# Shaping a minibinder against a TIM barrel protein

A tyrosine on a loop of the target meets both a strand and a helix of the starting binder, an 89-residue miniprotein. The target is a xylose isomerase-like TIM barrel domain-containing protein from Lactobacillaceae.

Target sequence: MSNLRLGIRAHDLPATSLDELLQQANQYPFTNFQFAPLKLVTLGLGDVNLTPGLATAIFTKMQQQGLSVSLLGCITNLADPDSQNRAKEIHRFENFMSVARYFGNAVVATETGSVSSTGYTTENFEEPAFERVVASVRQIAQSAEKLGTLFAIEPGDNHPIHDLDTTRRLLQAVDSPNLKLVFDPVNLITQANYQQQDQLIDSFLNEFSDKIVAVHLKDFAIINHHCEVCAFGQGQFHRERFIKLITQRFPHLFCTFEGIQPQQIPAAIAELQQWVSLDKF

Starting binder: MRRRDFSFRWYDSDSPINFELIEEDDEYLFRIAPISNPRGARYFRISEKNFEELNKYAFEAYMTGLNIYDYLEKKGVLERVLLEAEEVQ

Modelled complex:
Amino acid sequence: MSNLRLGIRAHDLPATSLDELLQQANQYPFTNFQFAPLKLVTLGLGDVNLTPGLATAIFTKMQQQGLSVSLLGCITNLADPDSQNRAKEIHRFENFMSVARYFGNAVVATETGSVSSTGYTTENFEEPAFERVVASVRQIAQSAEKLGTLFAIEPGDNHPIHDLDTTRRLLQAVDSPNLKLVFDPVNLITQANYQQQDQLIDSFLNEFSDKIVAVHLKDFAIINHHCEVCAFGQGQFHRERFIKLITQRFPHLFCTFEGIQPQQIPAAIAELQQWVSLDKF
Amino acid sequence: MRRRDFSFRWYDSDSPINFELIEEDDEYLFRIAPISNPRGARYFRISEKNFEELNKYAFEAYMTGLNIYDYLEKKGVLERVLLEAEEVQ
């Protein structure tokens, strides 16, 4: 039985200290976190200056508890309409890349944002939004090459990079060995394409196989002609097919629960254990 | 052949409900679904002003790492929008 490298977003566990977070995670067969300090306000990290010393202190405690960091999350608006604010956001992302080695060489990850300072807009789907994101990603790629680090873009609905076409065009426009992807299939499934989810997943994996460093695990349901995100196990995602495909073709990928409530974790794990091993060691 | 205008989903594990904002045929809808029961989705017709305000504060919470539900509740936007809304469907 193939082994799945199961992780969770750190902020999906209710903790008010790093020690508590590690204790809660170790109730389950998790081996790694998607760790997003800006989301971890209850741990006192929300607006933290992420230094090498702080990163080392955090990661050392994680390693002592048998846990690692798969993704270093740094939400960045790569499409921000204010060029000075966009530069500040990119600089913060670059700072996270400069300390990624102290998190065991975690890949720094973000979605692509919005061209509006006041929320998502359909202008995100237009060529000017795409071109702005390309420019931002090109700058980040140059920094990643100098720092010797990897970074990843996660395509998602509502964002300038939101489907196979825009993902392909981004990778062609920013031809860098340091640019990777996070694949969340549910982020690409819509009311319009959900009946072809297997073909969508196969196409993404076949085309971008050498770029994907992690996948996200959640679910969806079509309710009243809308695609509703829900917890893994609660919807119409072809979970068994996907999990077996990932473990057979990409046995080293990190697979991260995203947006799962703690009370839902035992059932999701029990289902996964029907298909794969969840060995920590 | 009609394109769907757009919809924006906000999802956060700390939130007891999922939110969706829908602009369709010059109508503005606010969709609320409990995370535990997505089939319990409720739809509310809202004003353009309230649609824009929800979009703004949800995006601010997302970009700053704040819990979206808590932020909307703290701003009083969620309660006000629902009191002014017409439930539909």

Every structure and outcome here is a computational prediction, and none comes from an assay.

That tyrosine is the target's Y120, and the binder meets it with F8, W10, N55 and F59. Elsewhere, the binder's sheet faces a target strand running from H226 to C230. Mutations always refer to the binder, and each candidate is built on, and compared with, the best design so far.

## The first strand and the N-terminus

What happens with Y11E/T64S, one mutation in the first strand and one in the helix?

Result: Predicted binding is weaker, and the starting design stays. The binder's Y11 rests against the target's V229 and G259, whereas glutamate finds no steady partner. Position 64 only grazes the target's L38, as threonine or serine. The binder's N18 also loses its hydrogen bond to the target's E228. Trading a broad ring for a charged group beside nonpolar surface is the likelier cause, though the two mutations are not tested apart.

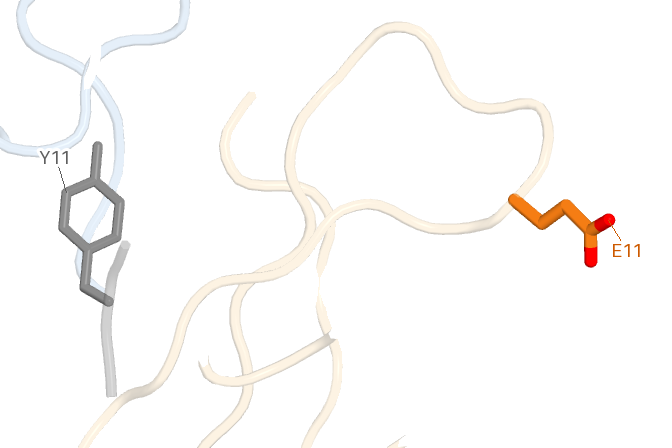
Y11E, with the old binder laid onto the new pose and no target residue near enough to draw; close-ups show old side chains in gray, new ones in orange and target residues in blue. Each close-up shows one of several predicted models, with close polar atoms joined by dashes; some don't hold up in repeat predictions, and the text doesn't count them.

How does R9K/W10F fare, with two conservative swaps side by side in the first strand?

Result: The candidate scores above the start, and both mutations are carried forward. The binder's R9 forms a salt bridge with the target's D157, hydrogen-bonds to the backbone of C227 and touches V229. In this model, lysine merely leans on C227. Phenylalanine at position 10 meets the target's Y120 as tryptophan did, so a smaller ring seems sufficient. The contacts do not explain the gain, and neither mutation can claim it alone.

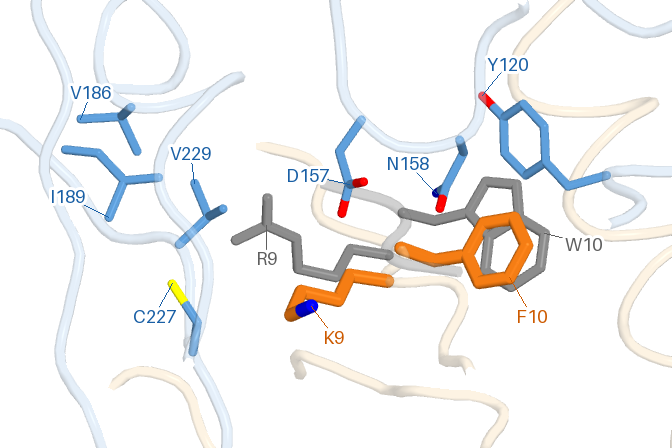
R9K/W10F among target residues including Y120, D157, N158, C227 and V229.

Does reversing a charge near the N-terminus, R3D, matter?

Result: It scores about level with the best design so far and is not kept. The binder's R3 only brushes the target's F125, and aspartate has no lasting contact. Elsewhere, the binder's K9 and P38 gain contacts with the target's N158 and E228, while its N18 and Y43 lose hydrogen bonds. Position 3 seems too peripheral for its charge to count.

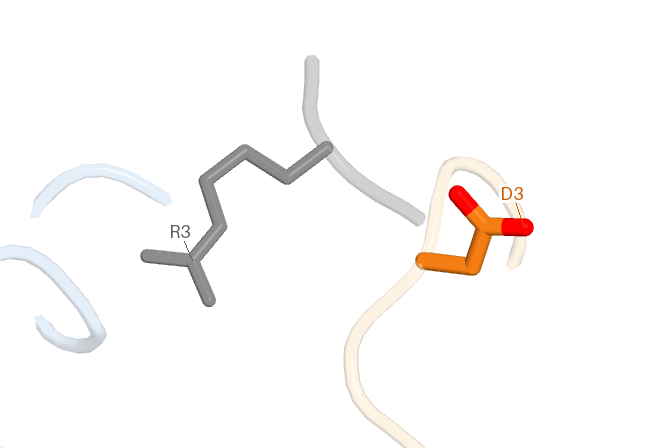
R3D, with the old binder laid onto the new pose and no target residue close enough to appear.

## The sheet facing the target's strand

What does N18W do, placing a large ring on the binder's second strand?

Result: This candidate is less likely to bind, by the model, and is dropped. Asparagine hydrogen-bonds to the target's E228, while tryptophan only lies against it. The binder's I35 gains a contact with the target's Q261, but its Y11 loses C230, and its R31 and Y43 lose contacts with H226. The bulky ring may disturb how the sheet sits on the target.

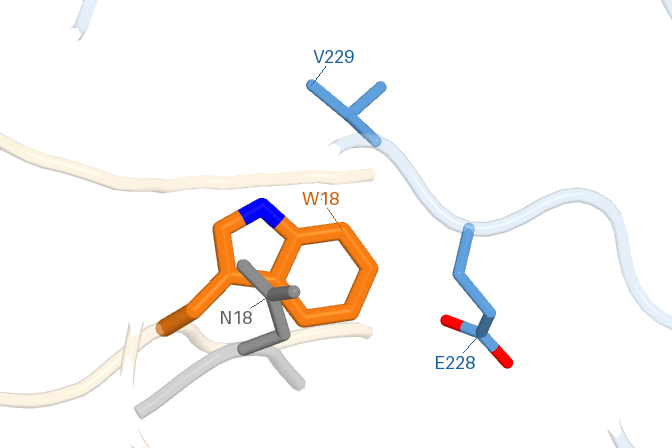
N18W beside the target's E228 and V229.

And R31M, which removes a positive charge from the third strand?

Result: Predicted binding is stronger, and M31 joins the best design so far. Arginine touches the target's H226 and forms a salt bridge with E228, whereas methionine simply lies against E228. The binder's K9 gains contact with the target's V229 and a backbone hydrogen bond to N158, and its Y11 reaches K218. Meanwhile, the binder's N18 and E20 lose hydrogen bonds to the target's E228 and H226, and its P38 leaves I223.

A salt bridge must repay the cost of stripping water from its charges, so a flexible, neutral side chain may be the better bargain here. Notice, too, that losing the bond from N18 to E228 need not hurt.

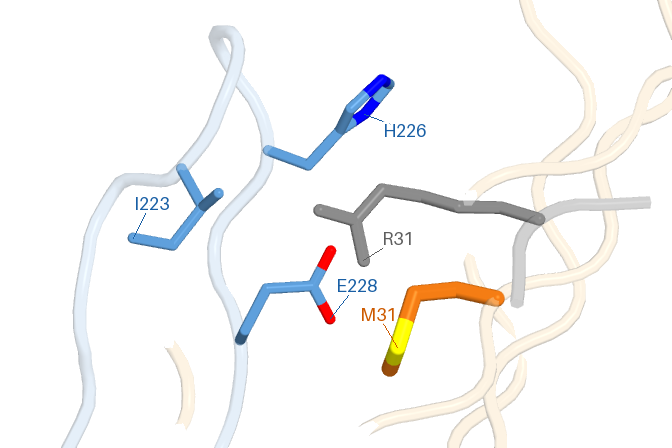
R31M with the target's I223, H226 and E228.

Does L29I, which moves a branch point in the same strand, make a difference?

Result: Predicted binding is essentially unchanged, and leucine stays. It has only a glancing contact with the target's H226, and isoleucine has no steady one, so there is apparently little to lose.

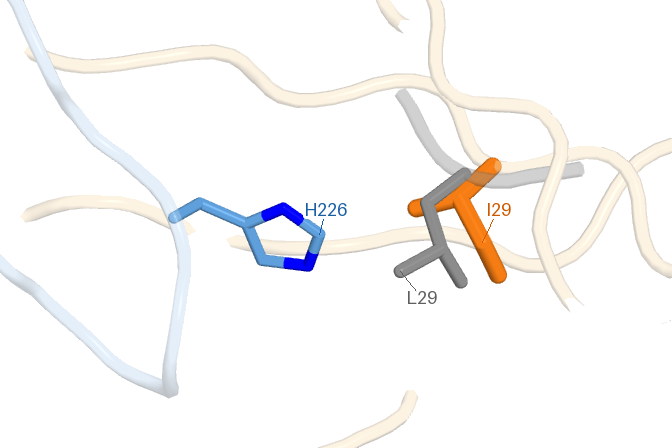
L29I near the target's H226.

What about E24R, a charge reversal on the second strand?

Result: It scores below the best design so far and is set aside. The binder's E24 hydrogen-bonds to the target's H226, while arginine holds no stable contact. A carboxylate can accept a hydrogen bond from histidine and arginine cannot, which plausibly accounts for the loss.

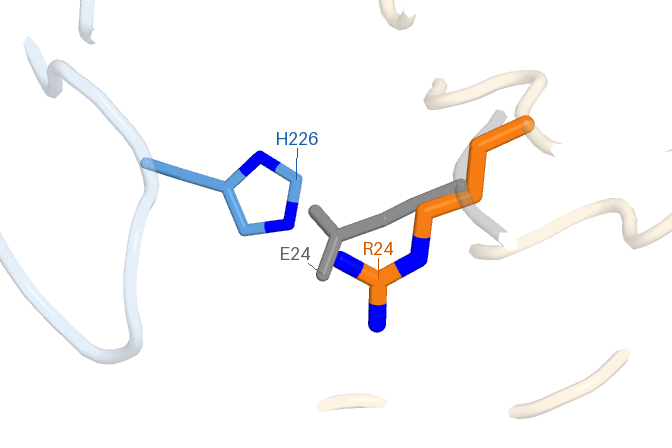
E24R and the target's H226.

## The helix and the target's tyrosine loop

What follows from F59S, which puts a small polar side chain in the binder's helix?

Result: Predicted binding is far weaker, and F59 is retained. Phenylalanine lies across the target's S114, G119 and Y120. With serine, the model cannot place the binder reliably, so there are no new contacts to interpret. Glycine leaves its backbone open for a flat ring to cover, and serine is presumably much too small for that job.

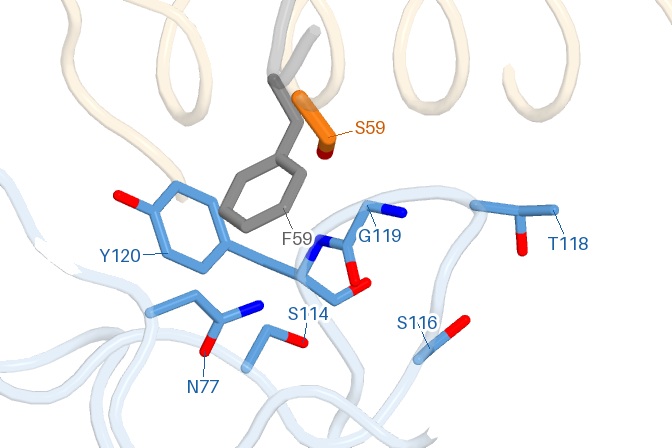
F59S, with the variant laid onto the earlier design's pose, among target residues including S114, G119 and Y120.

How does the helix take a charge reversal, E52R?

Result: The candidate is about as likely to bind as before, by the model, and is not adopted. Glutamate and arginine both just skim the target's T118, which suggests that neither charge has much to do at this edge.

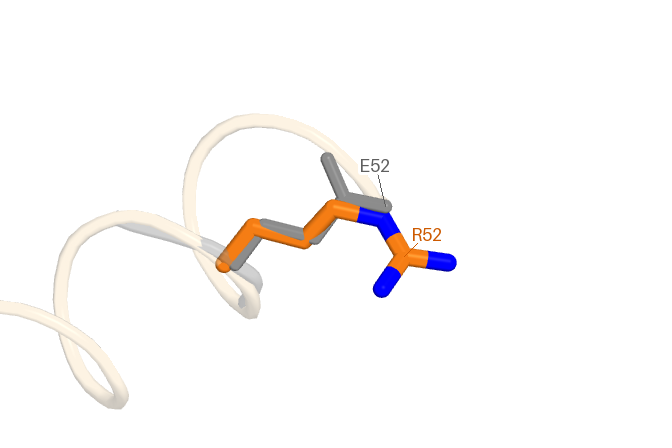
E52R, with no target residue within drawing range.

What if the mutation is F59L, nonpolar but without the ring?

Result: Predicted binding is weaker, so phenylalanine stays. Leucine still meets the target's G119 and Y120 but no longer reaches S114. The penalty is smaller than with serine, suggesting that nonpolar bulk does part of the work and the ring's breadth adds the rest.

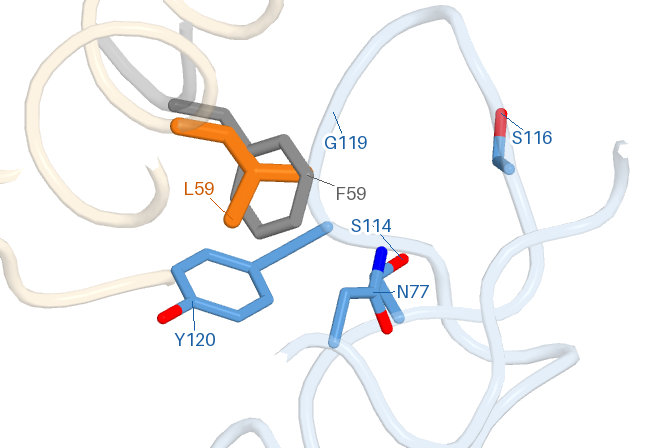
F59L with the target's N77, S114, S116, G119 and Y120.

## Around the edges of the sheet

What does P16G bring to the binder's second strand?

Result: The candidate is more likely to bind, by the model, and G16 is carried forward. Proline and glycine are both only marginally in touch with the target's Q261. The new contact is elsewhere, a hydrogen bond between the backbones of the binder's I35 and the target's A231. Proline restricts the backbone and glycine frees it, so the mutation may let the nearby loop settle against the target.

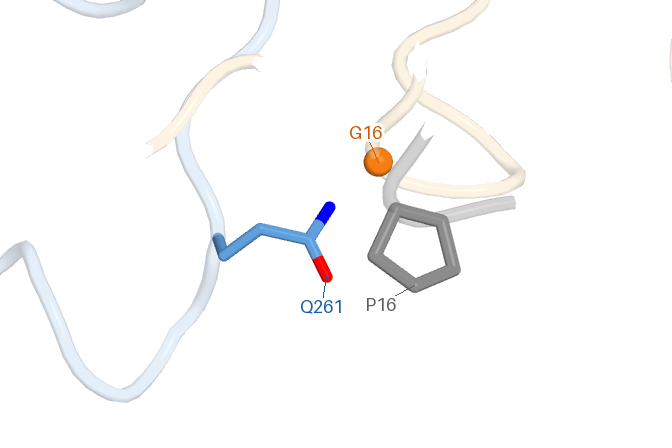
P16G near the target's Q261.

How does P38V/K56Y fare, changing a loop and the helix together?

Result: It scores below the best design so far, and neither mutation is kept. The binder's P38 sits against the target's A221 and C230; valine keeps C230 but trades A221 for E228. Position 56 touches the target's T118 as either lysine or tyrosine. The new backbone bond from I35 disappears, and the binder's Y11 loses both the target's K218 and a hydrogen bond to the backbone of C230. This proline may hold its loop in a useful shape, although K56Y could share the blame.

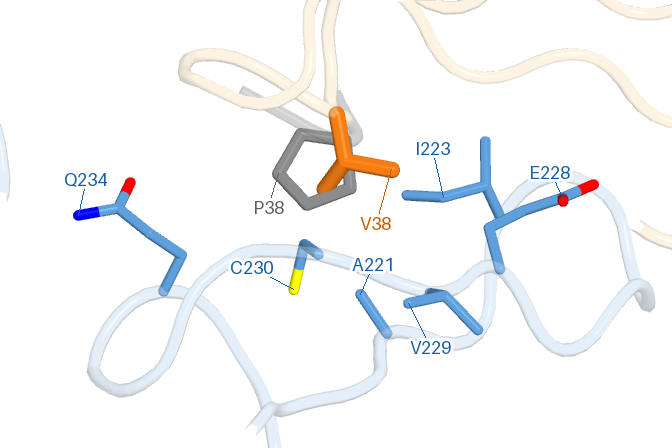
P38V among target residues including A221, E228 and C230.

Does L29I behave differently now that G16 is present?

Result: Once more it scores about the same, and leucine remains. The faint contact with the target's H226 again fades with isoleucine, supporting the view that it contributes little.

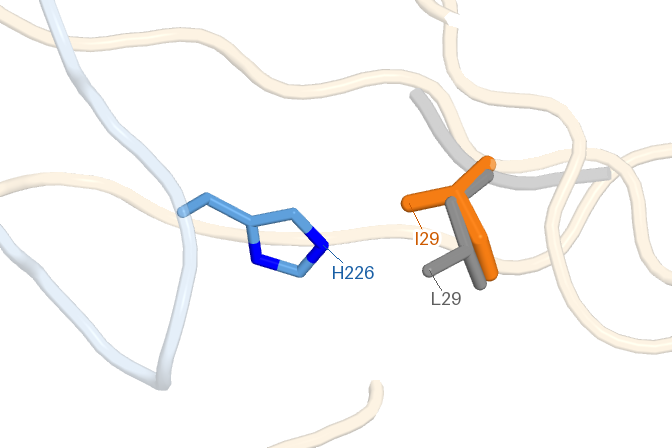
L29I in this design, alongside the target's H226.

## The first strand and the helix

What happens when F8I replaces a ring in the first strand?

Result: Predicted binding holds about steady, and the mutation is not taken up. Phenylalanine touches the target's Y120, T121 and N158, while isoleucine keeps only Y120. The binder's K9 loses its backbone bond to N158, but its F6 picks up T121, perhaps compensating. Unlike position 59, this position tolerates an aliphatic side chain.

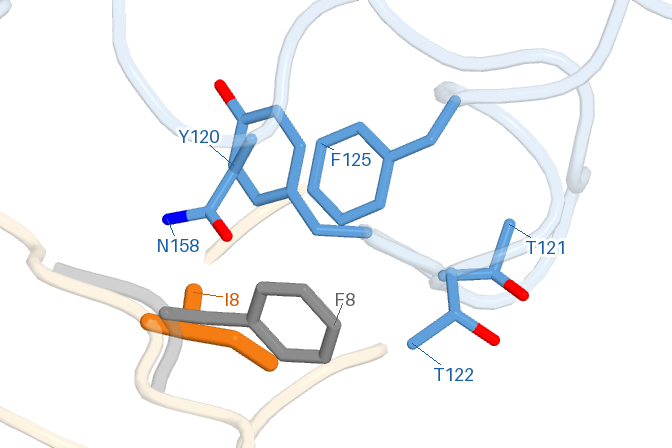
F8I with the target's Y120, T121, T122, F125 and N158.

And K9T/F59T, with threonine in both the strand and the helix?

Result: This candidate is far less likely to bind, by the model, and is discarded. In the best design so far, K9 has a salt bridge to the target's D157, a backbone hydrogen bond to N158 and contact with V229, while F59 covers S114, G119 and Y120. The variant yields no trustworthy placement. Given the outcome with serine, losing F59 could be enough, so the cost of K9T remains unknown.

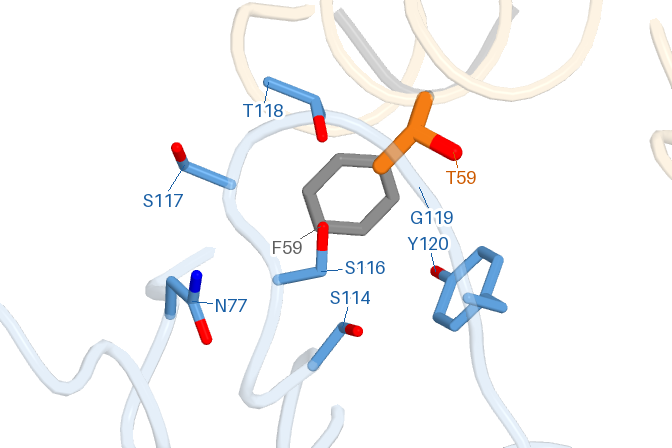
F59T among target residues including S114, G119 and Y120.

## What this target wants

The best design overall carries R9K/W10F/P16G/R31M. It scores far above the start, and its interface is predicted with confidence.

Final binder: MRRRDFSFKFYDSDSGINFELIEEDDEYLFMIAPISNPRGARYFRISEKNFEELNKYAFEAYMTGLNIYDYLEKKGVLERVLLEAEEVQ

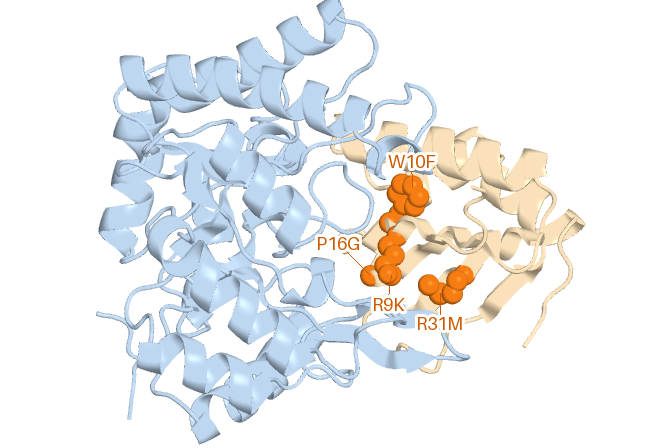
The whole final complex, with the target in pale blue, the binder in pale orange and side chains that differ from the start as orange spheres.

The predictions favor, above all, a broad aromatic ring at binder position 59, over the target's S114, G119 and Y120. Leucine falls short, and a small polar residue is the clearest thing to avoid. The binder's F8 and F10 also meet Y120, though isoleucine serves at position 8. Its Y62 and M63 extend the helix's contact to the target's I75, but neither is tested.

Along the target's strand, the predictions favor glutamate at binder position 24 to bond with H226, methionine over arginine at 31 beside E228, and asparagine over tryptophan at 18. Glycine is preferred to proline at 16. On the less certain evidence of paired mutations, they also favor lysine at 9 near the target's D157, tyrosine at 11 against V229 and G259, and proline at 38. The swaps at peripheral binder positions 3, 29 and 52 leave predicted binding much as it was.